# Designing a minibinder against a Microbispora DUF600 family protein

The binder covers a patch of strands, flanking helices and loops on a DUF600 family protein from Microbispora. It is a 68-residue minibinder that reaches this surface mainly through its first helix, first strand and nearby loops.

Target sequence: MSHDRTHQLCVEIGELVAAQAPKRWRNAQVLRRQLGTFSTTLITYTSACSSEQTQDVDGLDELFHQLKRAEYKPEEGTWFRCHLEYSHRRKTYTASMQTFDREFPFGDDLQIPPWACMEELTMFPRHPKHTPPWMTQQ

Starting binder: LEDELAAFFRAHPGVPFPKLRDGPRDEAGRYTAFIDDSRDSEPAEEFAEALRALLAEHGRSLEVRFID

Modelled complex:
């Protein structure tokens, strides 16, 4: 089932995120933006009184690619931005996922390769009615 | 809104792994939530209605899908 695969991938991502976490972390926010093979990842760890950011965790890119593929639906495509939240508090561990597949995922502060949108549509084809205007003729 | 939604999910640890999608892709302002209702720790319907109210405060609508 697609849901079961998504859950398993999020567990694996969480394990990598936890392995890199500073001691006594309470929360980890993982922000992944991706068009085709071009991607950025930012992990923000927080504790009771501090926060710390990191990038480039080994193995994470492959897991996010698999997650994009697991969330792919023919005709509809897949997400461009994914927000995973992991909380580790006392004996409680929770996770949540927010995905966004409508808006351009990168901010004005990041230049992307000119081929990224066409690469995304090649890897994850979708119906024109579900293709945001910024992905074509841009 | 995204951070507020993350905080909302953290406040409801009895709902395992809620998933929220900004979509359907051709309807701006509509979200779809996938909520696991197989656990007994918090009523999934009460969680969904609280989520709908939060999104409504931001002018957004919600479609809920319960999964098992």
């Amino acid at each position: 089932m697609s849901h079961d695969r998504t859950h398993q991938l999020c567990v694996e991502i969480g394990e990598l995120v936890a392995a890199q976490a500073p001691k006594r972390w309470r929360n980890a926010q993982v922000l992944r933006r991706q068009l085709g093979t071009f991607s950025t990842t930012l992990i923000t760890y927080t504790s009771a009184c501090s926060s710390e950011q990191t990038q480039d965790v080994d193995g994470l890119d492959e897991l996010f690619h698999q997650l994009k593929r697991a969330e792919y639906k023919p005709e509809e495509g897949t997400w461009f931005r994914c927000h995973l939240e992991y909380s580790h508090r006392r004996k409680t561990y929770t996770a949540s996922m927010q995905t966004f597949d409508r808006e351009f995922p990168f901010g004005d502060d990041l230049q992307i390769p000119p081929w990224a949108c066409m690469e995304e549509l090649t890897m994850f084809p979708r119906h024109p009615k579900h293709t945001p205007p910024w992905m074509t003729q841009q | 809104l995204e951070d507020e939604l993350a905080a909302f999910f953290r406040a409801h640890p009895g709902v395992p792994f809620p998933k929220l999608r900004d979509g359907p892709r051709d309807e701006a302002g509509r979200y779809t939530a996938f909520i696991d209702d197989s656990r007994d720790s918090e009523p999934a319907e009460e969680f969904a209605e609280a989520l709908r109210a939060l999104l409504a405060e931001h002018g957004r609508s919600l479609e809920v899908r319960f999964i098992d």

All structures and binding effects here are computed, not measured. Each design edits the baseline, meaning the best binder so far, and is compared with it.

## 1. R21L

The R21L variant's predicted binding is far weaker than the baseline's. R21, on the binder's first strand, forms a salt bridge with target E76. Leucine has no charge to offer, which may explain why no reliable complex emerges.

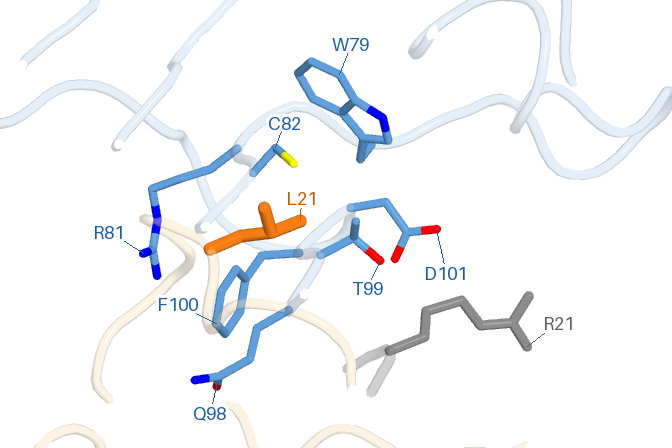
R21L laid onto the earlier pose near target R81, F100 and D101, with the old side chain gray, the new one orange and target residues blue. In every panel, a dashed line is a polar contact in that particular model; the text counts only contacts that most of the models share.

## 2. L20A

L20A likely makes a much looser binder. Strand residue L20 pairs its backbone with target M97 and T99, whereas alanine only grazes target Q98 in a changed pose. Alanine has the same backbone groups, so leucine's side chain presumably helps position the strand.

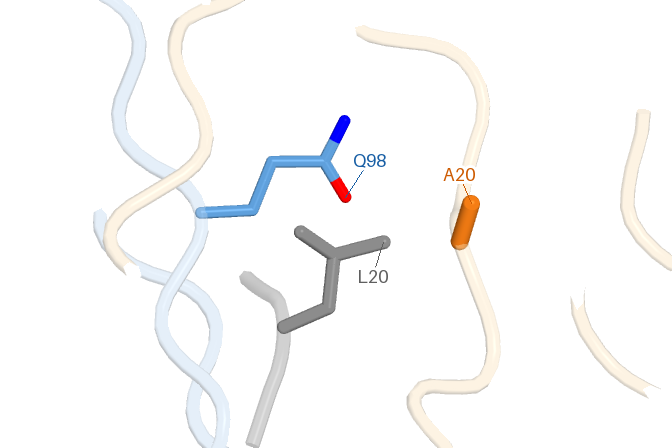
L20A beside target Q98, with the old binder laid onto the new pose.

## 3. F17I

Predicted binding by F17I trails the baseline badly. Loop residue F17 rests against target H7, C10, A95, S96 and M97, spanning helix and strand. Smaller, branched isoleucine probably cannot replace the flat ring, and the placement becomes uncertain.

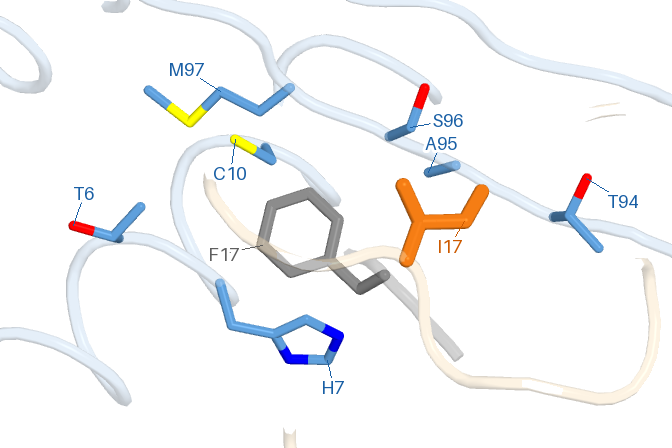
F17I on the earlier pose, near target H7, C10 and M97.

## 4. E2H/F9Q

For E2H/F9Q, computed binding is far weaker. On the binder's first helix, E2 forms a salt bridge with target R81 and a hydrogen bond with H83, while F9 lies against target S96 and Q98. The variant has no dependable pose, and losing either the charge or the ring could be responsible.

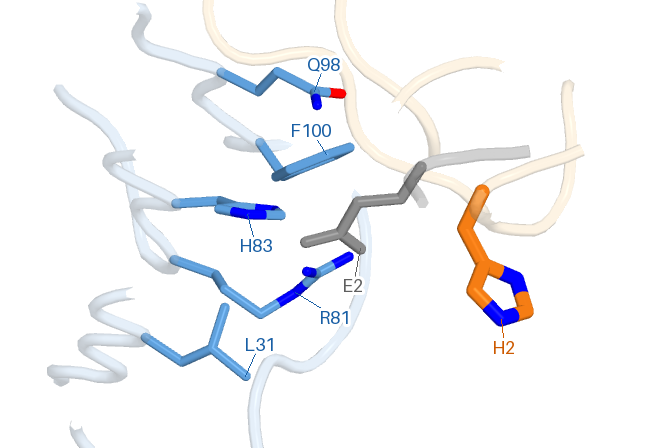
E2H on the earlier pose, near target R81, H83 and F100.

## 5. D3E

D3E likely binds about as tightly as the baseline. Helix residue D3 just brushes target Q29 and H83. The longer glutamate reaches a hydrogen bond with that glutamine, but this peripheral contact seems to add little, and the edit is not kept.

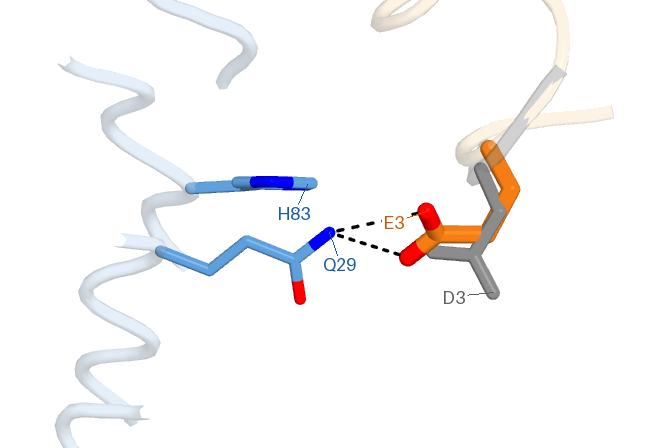
D3E beside target Q29 and H83.

## 6. D3S/F17Y

Modelled binding by D3S/F17Y falls far below the baseline, with no convincing complex. D3 has little target contact to lose, so suspicion falls on tyrosine's added hydroxyl in the site F17 fills, though the edits are not separated.

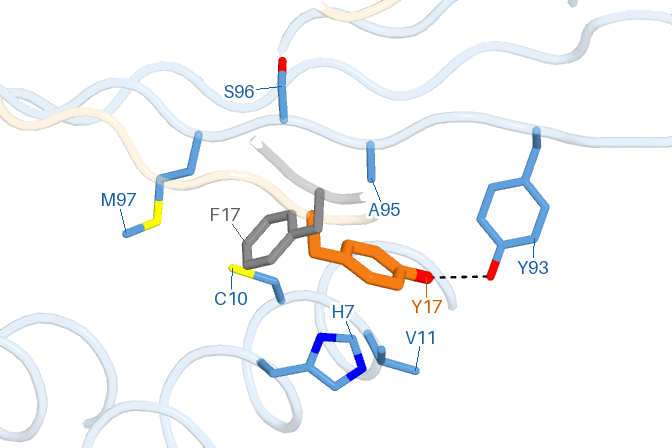
F17Y among target H7, C10, A95 and M97.

## 7. E2V/P18I

With E2V/P18I, predicted binding is much weaker. Valine removes the charge that meets target R81. Isoleucine replaces a rigid loop proline that lies on target S96 and pairs with M97's backbone. Either change could account for the uncertain pose.

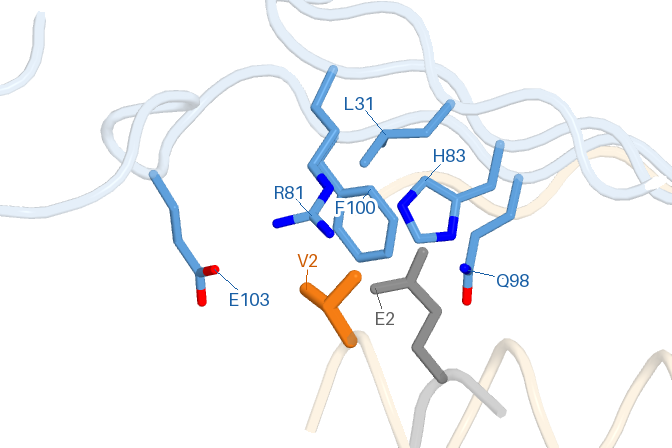
E2V near target R81, H83 and F100.

## 8. R25Q

R25Q likely makes a tighter binder. Loop residue R25 hydrogen-bonds through its backbone to target R102 and lies against H130. Glutamine keeps both contacts and also reaches target P132. Removing a positive charge near target R102 and K129 may help too. This design becomes the baseline.

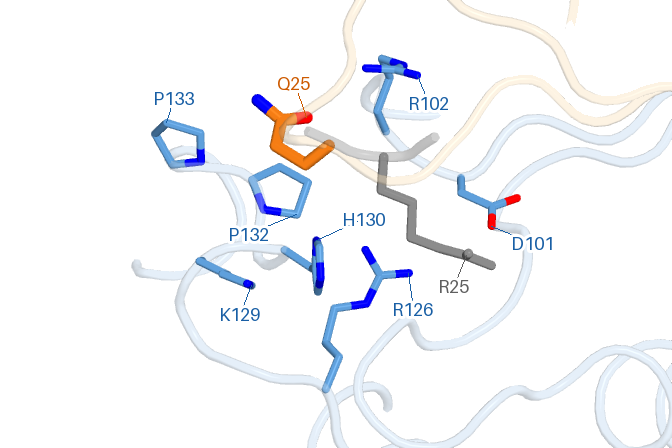
R25Q near target R102, H130 and P132.

## 9. F17L/Y31H

Expected binding by F17L/Y31H lags far behind the new baseline, and no trustworthy pose is found. F17 now also touches target T6, while Y31, on the binder's second strand, only skims target F100. Losing the F17 ring is the likelier cause, although histidine could also disturb the fold.

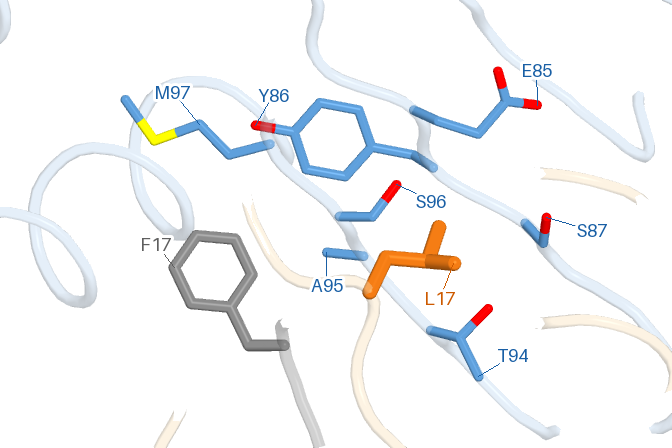
F17L on the earlier pose, near target A95, S96 and M97.

## 10. P18E

The P18E variant's computed binding is far weaker. Proline's contacts with target S96 and M97 give way to an unresolved placement. Flexible, charged glutamate probably fails to hold the loop in the shape that leads into the binder's first strand.

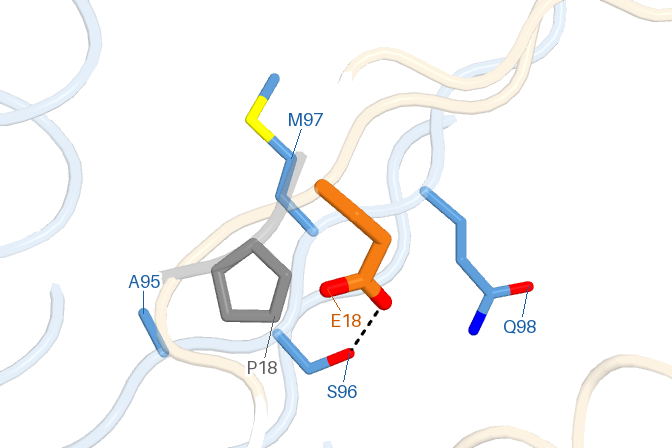
P18E beside target S96 and M97.

## 11. L5V/G29E

L5V/G29E is likely a tighter binder. Valine keeps helix position 5 against target Q98. Loop residue G29 grazes target R102, but glutamate makes no lasting target contact.

Elsewhere, binder A28 settles against target R102, and binder D22 gains a hydrogen bond to the backbone of target D101, despite nearing its like charge. Binder F9 and P24 lose target Q98 and H130, respectively. The gain may be indirect, and neither edit can take sole credit. Both join R25Q in the baseline.

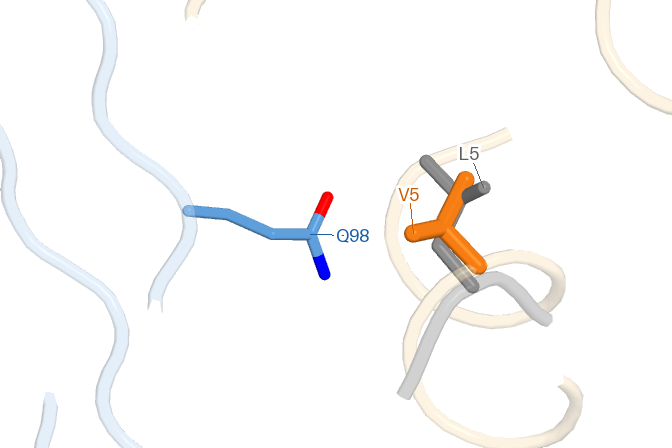
L5V beside target Q98.

## 12. V5I/F34K

Predicted binding by V5I/F34K trails the baseline by a wide margin, with no reliable pose. Isoleucine adds bulk where V5 meets target Q98. F34, on the binder's second strand, hardly reaches target H3, so lysine may instead upset the binder's own packing. The cause remains open.

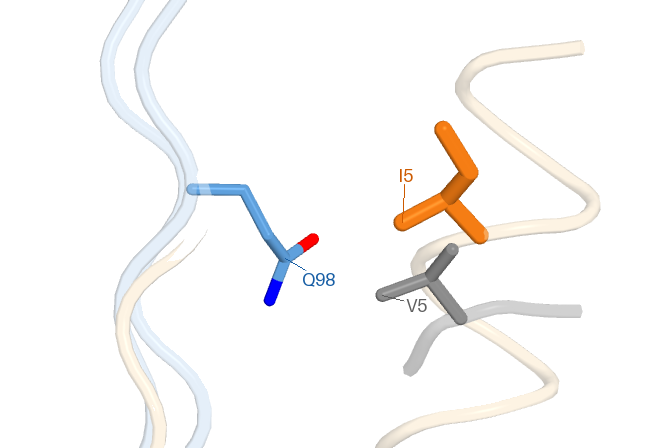
V5I beside target Q98.

## 13. L20I

For L20I, modelled binding is weaker. Isoleucine preserves the backbone pairing with target M97 and T99 and adds contact with Q98. However, binder A6 leaves target E85 as R10 packs against it, and binder R21 nears the like-charged target K73. Branching next to the backbone may nudge the interface out of alignment.

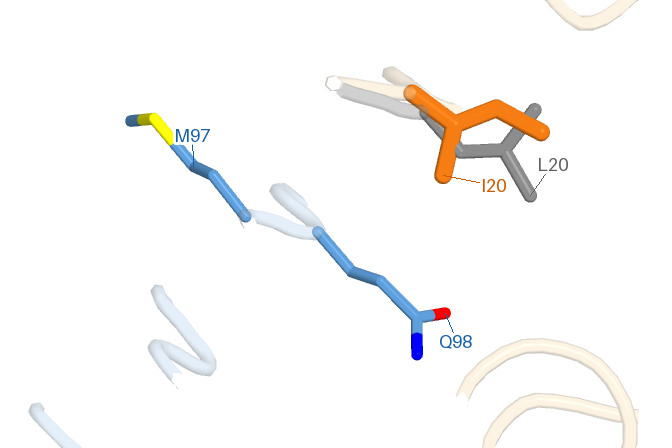
L20I beside target M97 and Q98.

## 14. F9Q/K19R

F9Q/K19R likely makes a far looser binder, whose placement is uncertain. Glutamine removes the ring lying on target S96. Strand residue K19 forms a salt bridge with target E71 and rests on M97; arginine keeps the charge but changes the shape. F9Q also appears in design 4, making it a suspect, but it is never tried alone.

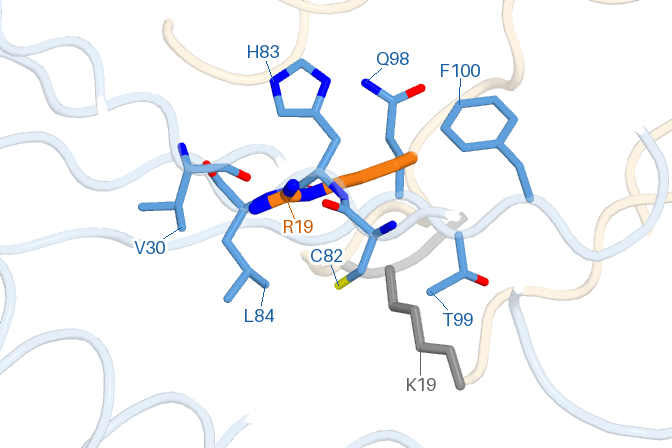
K19R on the earlier pose, near target H83, Q98 and F100.

## 15. P18Y

Computed binding by P18Y falls well short of the baseline. Tyrosine retains the contacts with target S96 and M97 and adds a backbone hydrogen bond to A95. Yet binder F17 loses target S96 and M97, while binder F9 gains target E85, S87 and T94. The new bond apparently cannot repay the disturbance to F17.

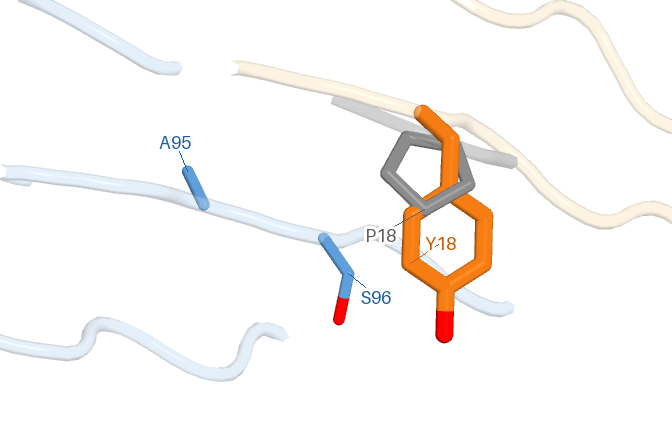
P18Y beside target A95 and S96.

## 16. R10P/L20F

With R10P/L20F, expected binding is far weaker and no credible complex forms. Proline removes R10's salt bridge with target E85 and may distort the first helix. Phenylalanine may crowd the strand pairing with target M97 and T99. Their effects cannot be separated.

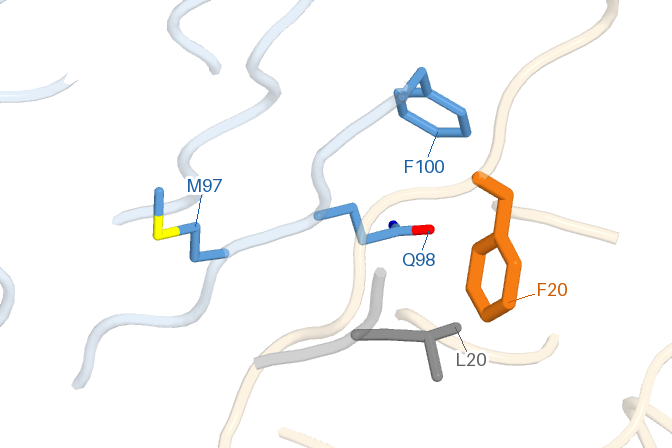
L20F on the earlier pose, near target M97, Q98 and F100.

## 17. P18M

P18M likely binds much more loosely. Methionine pairs its backbone with target A95 and M97 but no longer rests on S96. Binder F17 again loses target S96 and M97, and binder R21 loses its salt bridge with target E76. Proline's value thus seems to lie in positioning its neighbours.

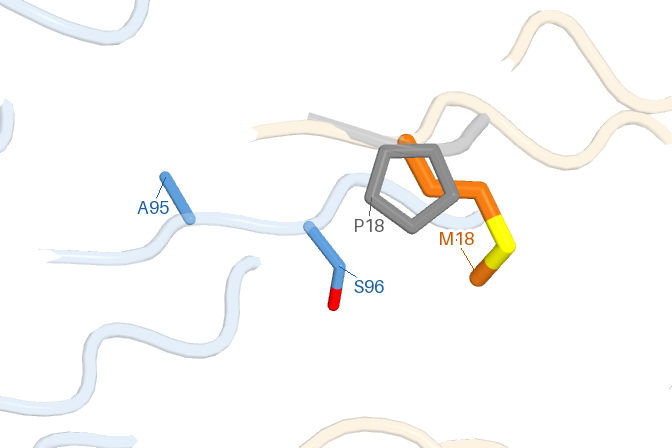
P18M beside target A95 and S96.

## What this target wants

The best design carries L5V/R25Q/G29E. It is predicted to bind far better than the starting binder, with a confidently modelled interface.

Final binder: LEDEVAAFFRAHPGVPFPKLRDGPQDEAERYTAFIDDSRDSEPAEEFAEALRALLAEHGRSLEVRFID

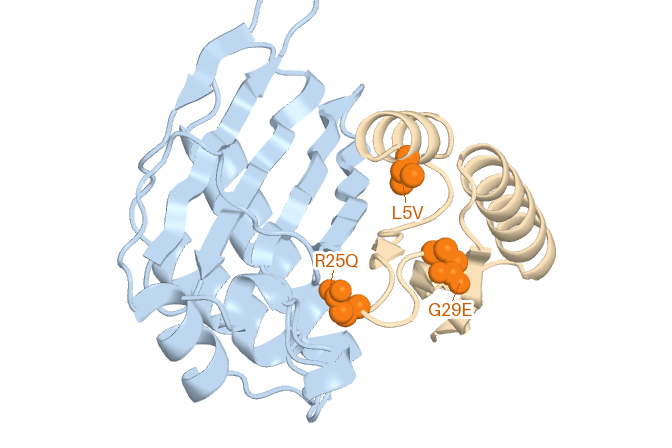
The final complex, with the target pale blue, the binder pale orange and side chains that differ from the start as orange spheres.

The predictions favor keeping binder positions 17 to 22 intact, with their backbone paired to target M97 and T99. This stretch wants phenylalanine at 17 between the target's helix and strand, rigid proline at 18, leucine at 20 and positively charged arginine at 21, opposite target E76.

Binder E2, R10, K19 and D22 supply complementary charges for target R81, E85, E71 and R102, respectively, and F9 covers target S96. None is edited alone, so their individual importance is less certain.

The modelled gains come from neutral glutamine at binder position 25, beside target H130 and P132, and from V5 and E29 together. The predictions argue against shrinking F17, replacing P18, reshaping L20 or removing R21's charge. An extra hydrogen bond or packing contact appears to be worth little when it displaces these central residues.